Reshaping a minibinder against a Bordetella lysozyme inhibitor domain

The surface this binder covers is a stretch of beta strands and neighbouring loops, where exposed aromatic rings lie alongside arginines. It belongs to a C-type lysozyme inhibitor domain-containing protein from Bordetella, and the binder is a helical miniprotein of 85 residues. Every structure and outcome here is computed, with nothing measured at the bench.

The target sequence: MFVAAQAPEAPVYLECIVDRPNRKYPFKVTIDEQHQFVTFEDSGSNFVYRLPATFSASTVSFIYERYGSGPAYQISRVDLSVKETFAAVGQTSPGKCSMQKVEKRAF

The starting binder: GVSLAEMDKELKSMSDEQVLESSSYYYIELEPLSDFGYYESVKKQARKILSRLRSLKKRKGGEDRERAEKLIRLFEEILKIAEEQ

Folding the sequences together gives this model.
Amino acid sequence: MFVAAQAPEAPVYLECIVDRPNRKYPFKVTIDEQHQFVTFEDSGSNFVYRLPATFSASTVSFIYERYGSGPAYQISRVDLSVKETFAAVGQTSPGKCSMQKVEKRAF
Amino acid sequence: GVSLAEMDKELKSMSDEQVLESSSYYYIELEPLSDFGYYESVKKQARKILSRLRSLKKRKGGEDRERAEKLIRLFEEILKIAEEQ
Repeated sequence: MFVAAQAPEAPVYLECIVDRPNRKYPFKVTIDEQHQFVTFEDSGSNFVYRLPATFSASTVSFIYERYGSGPAYQISRVDLSVKETFAAVGQTSPGKCSMQKVEKRAF
Repeated sequence: GVSLAEMDKELKSMSDEQVLESSSYYYIELEPLSDFGYYESVKKQARKILSRLRSLKKRKGGEDRERAEKLIRLFEEILKIAEEQ
């Protein structure tokens, strides 16, 4: 017994919905704990954003704030609940995520 | 209302290529604001971005024109939603 290397954690693929006051907002996120970032995809536009992320035992947190009015997200690693915060306008919206199902592939 | 001064300042300083490359940043910050009731700020900023994108579409071809057209459709929907309030 010599070197116990922790295997890199494979990326986690989530589909999330947050309940904003006027609509349900869907997005996808790929969580890469090994490299400490997430890849955020807005479902309406399919725009993709690579964002640094903070990992704790129970949460993954990331923020988009290029112009000061973008969202921040906190996703529970325990139950996949999500909280979206737009701090510049004082709004917080709850939501939930689901792990993407892996279908049996013919190829 | 909410201040969009940083978006406005950056938009004025961008080249055409920067606008095409960076409009996704404008989209993700602007699109949600109607969900929170900030219709006038959204309309004002969406019109500025659209004016810039429409001018760019007239001068570009190929993939750049197609990207501009997609961006125009997205910001037109943002504007339409805000105008219907």

The binder lays its second helix across this surface, with the first and fourth helices touching the edges. Each mutant is built on the running best, initially the starting design, and compared with it. Edited residues are always the binder's.

The first mutant has asparagine in place of Gly1 and alanine in place of Lys43, neither of which steadily touches the target. Does it weaken or strengthen the predicted association? It does neither. The new residues also make no lasting contact, and the binder's Glu10 loses its salt bridge to the target's Arg66 at no evident cost.

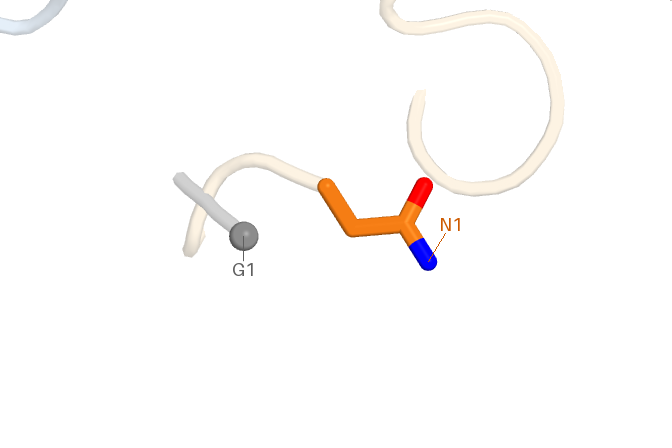
Asparagine in place of Gly1, with no target residue near enough to draw; close-ups show old side chains in gray, new ones in orange and target residues in blue. Here and below, any dashes link polar atoms that lie close in one sampled model; some don't hold up in repeat predictions, and the text doesn't count them.

Next come tryptophan in place of Tyr27, leucine in place of Asp35 and valine in place of Tyr38. On the target, Tyr27 rests against Ser45 and Phe47, Asp35 forms salt bridges with Arg20 and Arg23, and Tyr38 touches Val89. What verdict would you give? Very unfavourable: predicted binding drops sharply, and no reliable pose emerges. Leucine cannot pair with arginines, which is a plausible cause, though the other edits may share the blame.

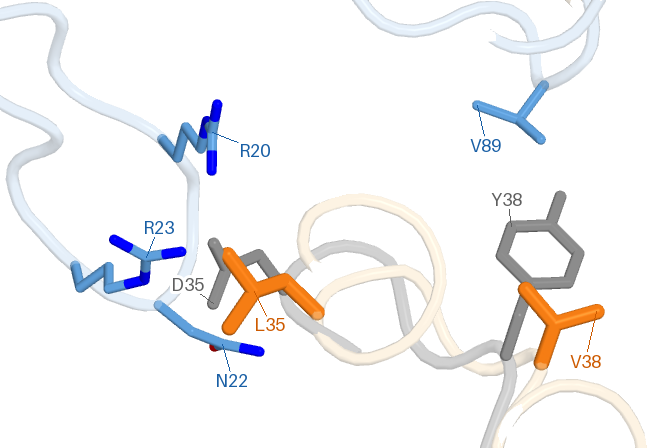
Leucine in place of Asp35 and valine in place of Tyr38, overlaid on the earlier pose by the target's Arg20, Arg23 and Val89.

Another mutant puts leucine in place of Tyr27 and valine in place of Glu29, which hydrogen bonds to the target's loop from Arg66 to Gly70. Is this a neutral change? No, it is predicted to be detrimental. Leu27 keeps the target's Phe47 but loses Ser45, while Val29 leans on Tyr64 and Tyr67 without hydrogen bonding. Either the smaller side chain at 27 or the lost acid at 29 could be responsible.

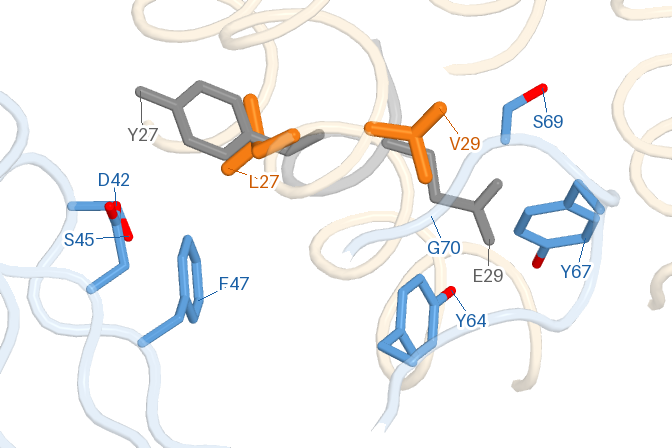
Leucine in place of Tyr27 and valine in place of Glu29, near the target's Phe47, Tyr64 and Tyr67.

Now take phenylalanine in place of Leu33, which only grazes the target's Val89, and tyrosine in place of Phe36, which sits among its Arg20, Pro21, Phe86, Val89 and Gln91. Does this compromise binding? No, the prediction is an improvement. Phe33 spreads over the target's Ser69, Phe86, Ala88 and Val89. Tyr36 keeps the old ring's packing and adds hydrogen bonds to Glu84 and Ser93. Fuller hydrophobic coverage and a well-placed hydroxyl may both contribute, and this mutant becomes the running best.

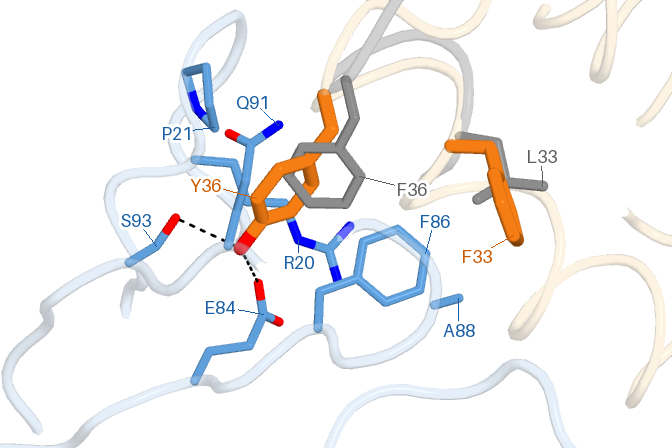
Phenylalanine in place of Leu33 and tyrosine in place of Phe36, near the target's Glu84, Phe86, Ala88 and Ser93.

On the fourth helix, Leu71 and Leu74 both lie against the target's Phe47, and Leu74 also meets Ser45. How is the favourability of binding affected by asparagine in place of Leu71 and lysine in place of Leu74? In the model it falls steeply, with no dependable pose. Turning both leucines polar probably strips the target's ring of greasy cover, and it might also unsettle the binder's fold.

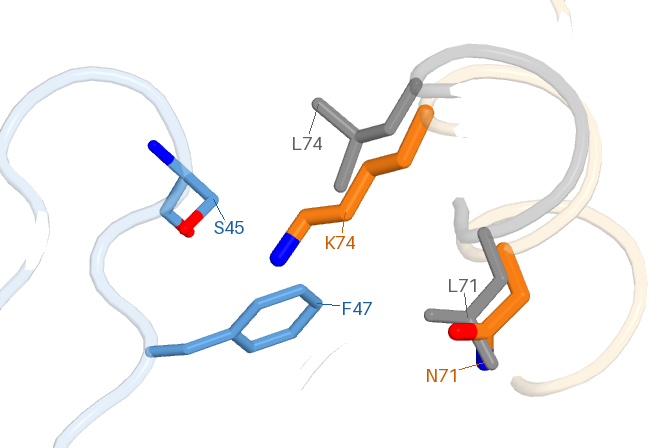
Asparagine in place of Leu71 and lysine in place of Leu74, overlaid on the earlier pose by the target's Ser45 and Phe47.

Ser24 touches the target's Phe47 and hydrogen bonds to Tyr49, while Asp35 still pairs with the arginines. Would proline in place of Ser24 and asparagine in place of Asp35 hurt the binder's grip? Yes, the expected grip is far weaker, and the binder finds no convincing placement. Proline can distort a helix, and asparagine keeps aspartate's shape without its charge. Either could do the damage.

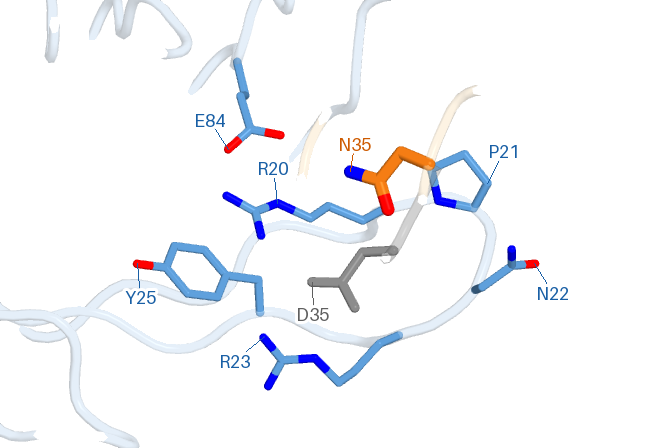
Asparagine in place of Asp35, overlaid on the earlier pose by the target's Arg20, Asn22 and Arg23.

The binder's Tyr25 lies against the target's Tyr49 and Arg66, and Tyr36 bonds to its Glu84 and Ser93. Do phenylalanine in place of Tyr25 and asparagine in place of Tyr36 weaken or strengthen the association? They weaken it greatly in the prediction. The binder takes a different pose, with Phe25 by the target's Arg20 and Pro21, and Asn36 over at Phe47 and Tyr49. Losing the ring at 36 may remove an anchor that sets the helix's orientation.

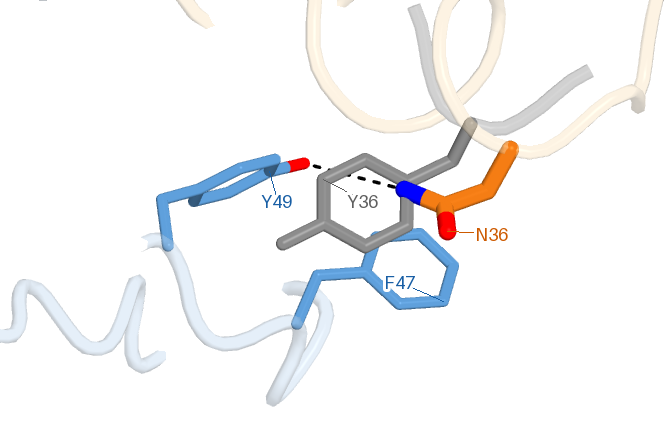
Asparagine in place of Tyr36, with the old binder overlaid on the new pose by the target's Phe47 and Tyr49.

Ser24 and Tyr25 both engage the target's Tyr49. What is your verdict on asparagine in place of Ser24 with glutamine in place of Tyr25? Neutral, as computed binding is about flat. Asn24 reproduces serine's contacts, and Gln25 stays against the target's Tyr49 while letting go of Arg66. A ring at 25 is apparently dispensable, at least in this pairing.

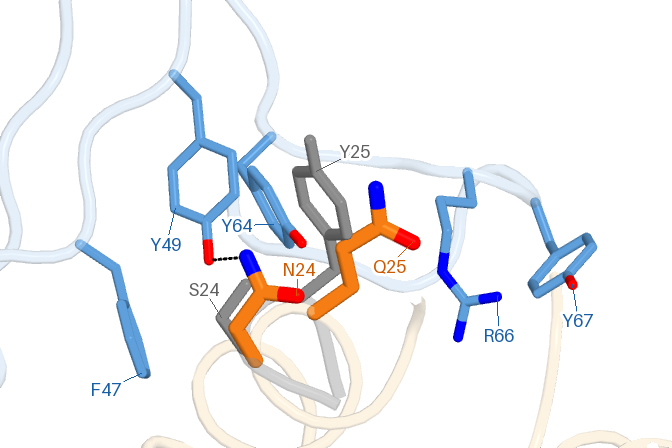
Asparagine in place of Ser24 and glutamine in place of Tyr25, near the target's Phe47, Tyr49 and Arg66.

The next mutant has aspartate in place of Glu10, serine in place of Glu29 and methionine in place of Tyr39. On the target, Glu10 touches Tyr67, Glu29 bonds to the backbone of Arg66 and Tyr67, and Tyr39 bonds to Asn22. Is the change neutral? No, it is strongly detrimental in the model. Asp10 still reaches Tyr67, but Ser29 merely brushes Arg66 and Met39 has no lasting partner. The lost acid at 29 and the lost hydroxyl at 39 are both suspects.

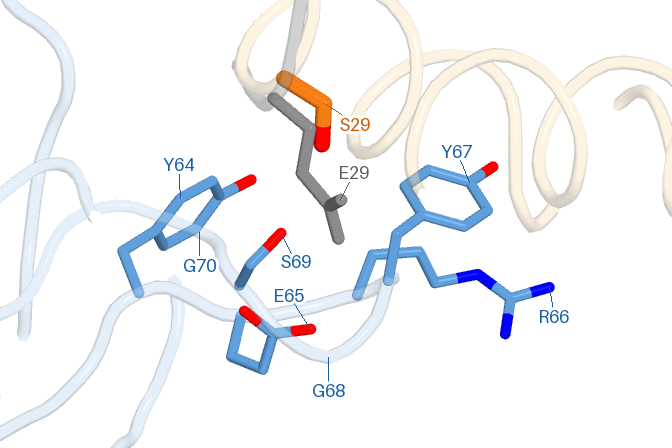
Serine in place of Glu29, beside the target's loop from Tyr64 to Gly70.

Pro32 touches the target's Pro71 and Phe86, Phe33 covers the patch around its Phe86, and Leu71 meets its Phe47. Do glycine in place of Pro32, leucine in place of Phe33 and glutamate in place of Leu71 compromise binding? No, the mutant roughly matches the running best in predicted binding. Gly32 makes only glancing contact, Leu33 keeps just Phe86, and Glu71 leaves the interface. The thinner contacts do not explain this tolerance, but it suggests Leu74 was the costlier loss when both leucines changed.

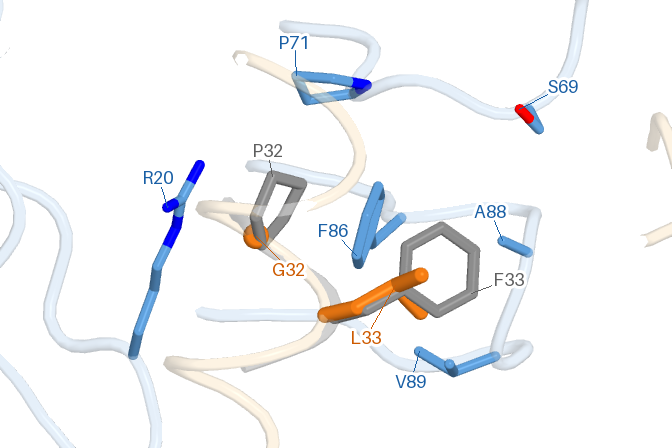
Glycine in place of Pro32 and leucine in place of Phe33, near the target's Pro71, Phe86 and Val89.

Glu31 forms a salt bridge with the target's Arg23, though it also sits near the like-charged Asp42. What happens to the favourability of binding with serine in place of Glu31, aspartate in place of Tyr25, beside the target's Tyr49, and lysine in place of Leu71, beside its Phe47? The computed favourability plunges, and no trustworthy pose remains. Positions 25 and 71 have each accepted a polar residue, so these particular charges or the missing salt bridge may be the trouble.

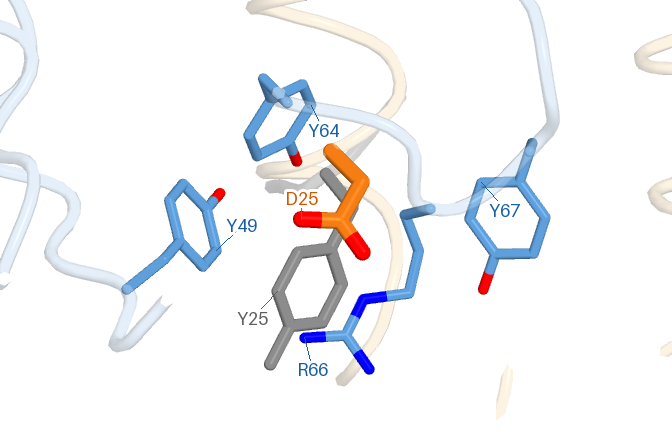
Aspartate in place of Tyr25, overlaid on the earlier pose by the target's Tyr49, Tyr64 and Arg66.

Phe33 and Tyr36 share the target's Phe86 and Val89, while Lys70 bonds to the backbone of its Ser45. Would tyrosine in place of Phe33, histidine in place of Tyr36 and arginine in place of Lys70 hurt the grip? Yes, predicted binding is much weaker, with no settled pose. The edits look conservative, but histidine is shorter than tyrosine and may neither fill its site nor reach the target's Glu84 and Ser93.

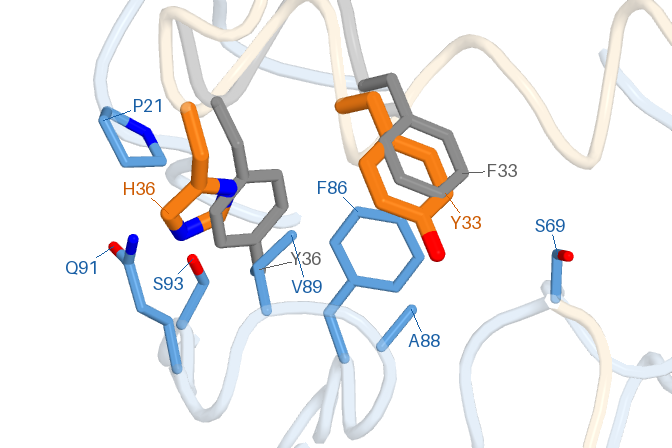
Tyrosine in place of Phe33 and histidine in place of Tyr36, overlaid on the earlier pose by the target's Phe86, Val89 and Ser93.

Glu6 and Met14 just skim the target's Tyr67, and Glu31 pairs with its Arg23. Do arginine in place of Glu6, arginine in place of Met14 and tyrosine in place of Glu31 weaken or strengthen the association? They are predicted to weaken it severely, leaving the pose uncertain. Together they remove a salt bridge partner and make the binder more positive, which probably suits an arginine-bearing surface poorly.

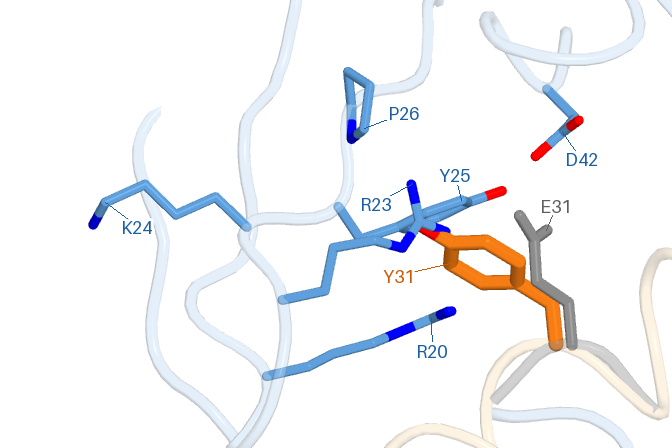
Tyrosine in place of Glu31, overlaid on the earlier pose by the target's Arg20, Arg23 and Asp42.

What verdict fits aspartate in place of Tyr25 and glutamate in place of Phe33, whose rings lie on the target's Tyr49 and Phe86 respectively? Very unfavourable, with modelled binding far down and no credible pose. Both rings have been replaced before without harm, but by uncharged residues. Burying carboxylates against aromatic surfaces likely costs too much in lost contact with water.

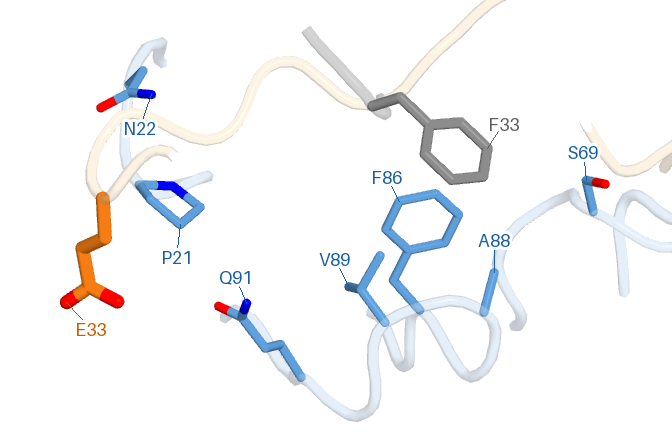
Glutamate in place of Phe33, overlaid on the earlier pose by the target's Phe86, Ala88 and Val89.

Consider leucine in place of Tyr25, serine in place of Glu31 and phenylalanine in place of Tyr36, residues that engage the target's Tyr49, Arg23 and Glu84 respectively. Is this neutral for binding? No, it is predicted to be very harmful, and the placement is unreliable. The starting design docks with Phe36, so that edit alone seems an unlikely explanation. Leucine at 25 or the lost acid at 31 probably contributes.

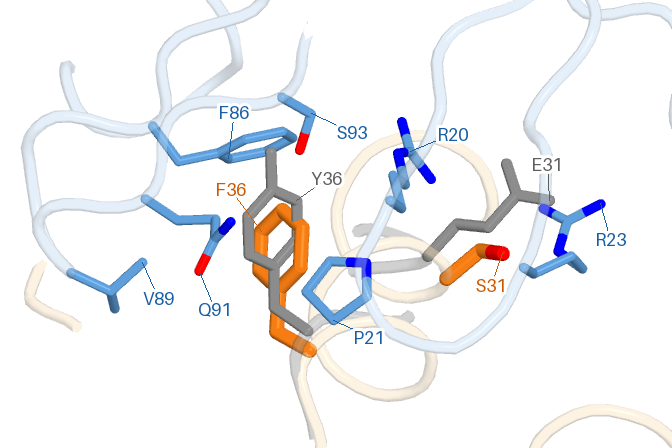
Serine in place of Glu31 and phenylalanine in place of Tyr36, near the target's Arg23, Phe86 and Ser93.

Another mutant combines tryptophan in place of Met14, at the fringe of the target's Tyr67, with leucine in place of Tyr25 and isoleucine in place of Phe33, which cover its Tyr49 and Phe86. Does it compromise binding? Yes, heavily in the prediction, and no clear pose results. Greasiness alone seems insufficient. Tyrosine and glutamine, the residues tolerated at 25, both have polar tips that leucine lacks, although the other edits cloud that inference.

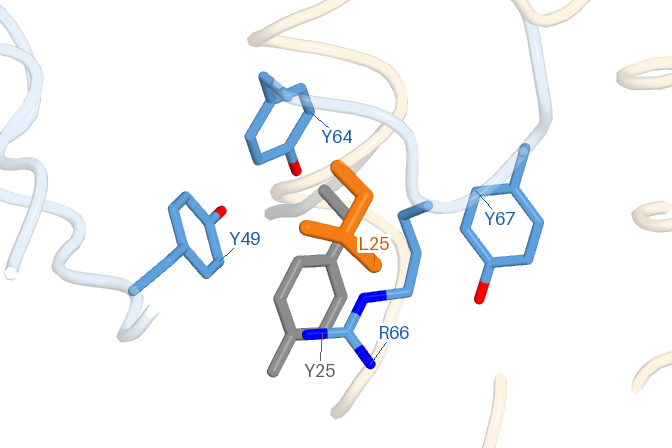
Leucine in place of Tyr25, overlaid on the earlier pose by the target's Tyr49, Tyr64 and Arg66.

Ser22 grazes the target's Tyr67, Glu29 bonds to the backbone of that loop, and Pro32 touches the target's Pro71 and Phe86. How does the favourability of binding respond to alanine in place of Ser22, aspartate in place of Glu29 and alanine in place of Pro32? It goes up in the model, making this the running best. Ala22 settles against Tyr67 and Ala32 keeps Phe86, while Asp29 gives up the hydrogen bonds and makes only light contact. The contacts hardly account for the gain. The alanines may steady the helix, and aspartate retains the charge that valine and serine lacked.

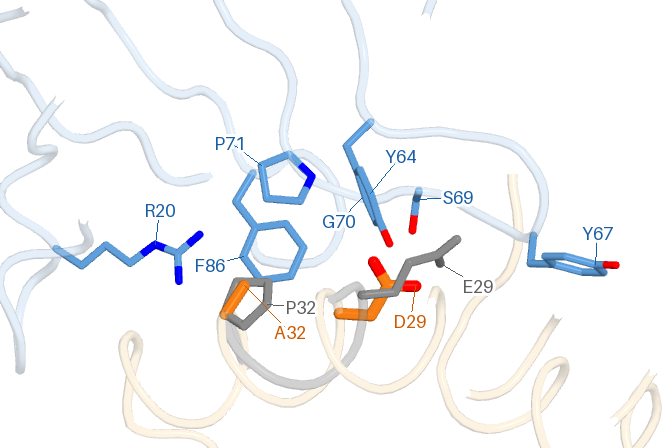
Aspartate in place of Glu29 and alanine in place of Pro32, near the target's Tyr64, Pro71 and Phe86.

Gly1 now brushes the target's Gly68 and Ser69, and Leu4 has no regular partner. Would asparagine in place of Gly1 and isoleucine in place of Leu4 hurt the grip? No, binding is expected to hold steady. Asn1 skims the target's Ala88 and Ile4 stays out of contact, so this end of the binder seems to contribute little.

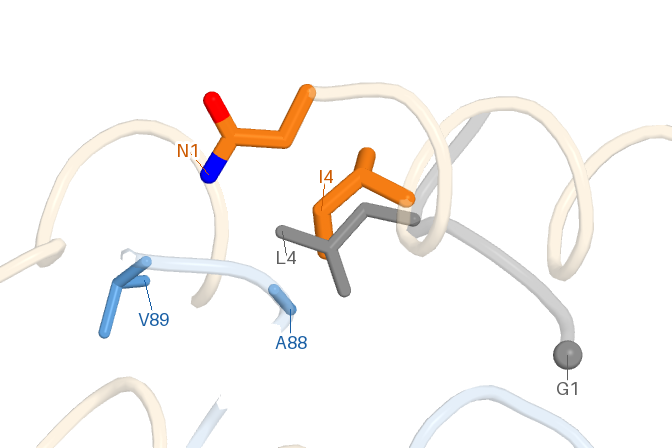
Asparagine in place of Gly1 and isoleucine in place of Leu4, with the old binder overlaid on the new pose by the target's Ala88 and Val89.

Val2 touches the target's Tyr67 and Ser69, and Phe33 covers its Phe86, Ala88 and Val89. Do alanine in place of Val2 and tyrosine in place of Phe33 weaken or strengthen the association? Neither, according to the prediction. Ala2 loses contact, while Tyr33 keeps the same packing. That tolerance suggests His36 or Arg70 was the problem in the earlier mutant carrying Tyr33.

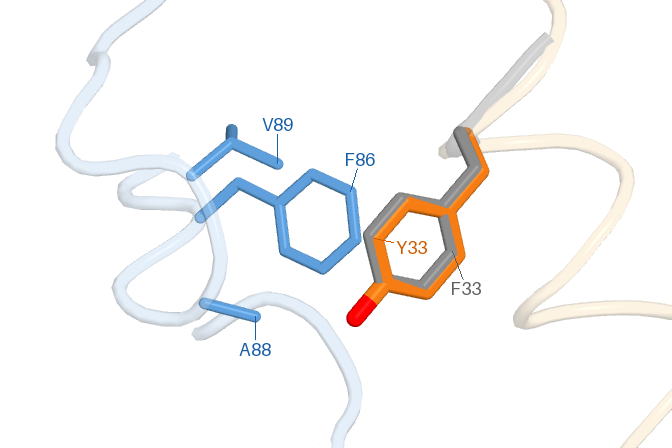
Tyrosine in place of Phe33, near the target's Phe86, Ala88 and Val89.

The best design overall carries Phe33 and Tyr36 from one mutant and Ala22, Asp29 and Ala32 from another. It is predicted to bind far better than the starting design, with a confidently modelled interface.

Its sequence: GVSLAEMDKELKSMSDEQVLEASSYYYIDLEAFSDYGYYESVKKQARKILSRLRSLKKRKGGEDRERAEKLIRLFEEILKIAEEQ

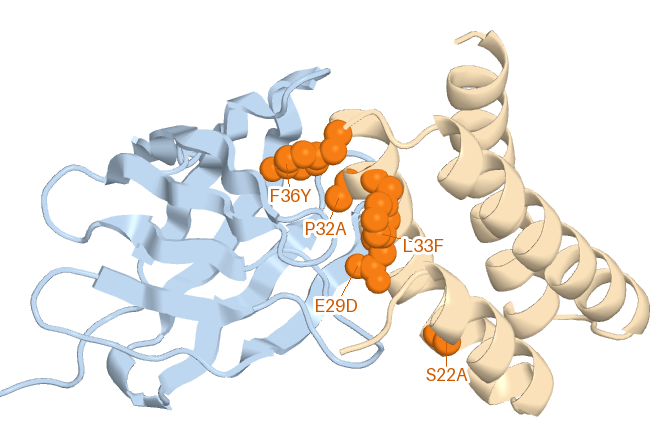
The final complex, with the target in pale blue, the binder in pale orange and side chains that differ from the start as orange spheres.

The predictions favor a second helix that offers rings to the target's hydrophobic patches and acids to its arginines. That means tyrosine at binder position 36, reaching the target's Glu84 and Ser93, and phenylalanine or tyrosine at 33, over its Phe86, Ala88 and Val89. Asp35 and Glu31 pair with the target's arginines, and the binder's Tyr27 and Leu74 cover its Phe47. Position 25 does best with tyrosine or glutamine against the target's Tyr49, and 29 with an acid, accompanied in the best design by alanines at 22 and 32. The amino terminus is more forgiving, and position 71 tolerates glutamate.

Because the edits come in groups, the warnings are inferences. The predictions argue against removing the acids at 29, 31 or 35, putting carboxylates at 25 or 33, using asparagine or histidine at 36, placing proline at 24, making both fourth-helix leucines polar, and adding positive charge opposite this arginine-bearing face.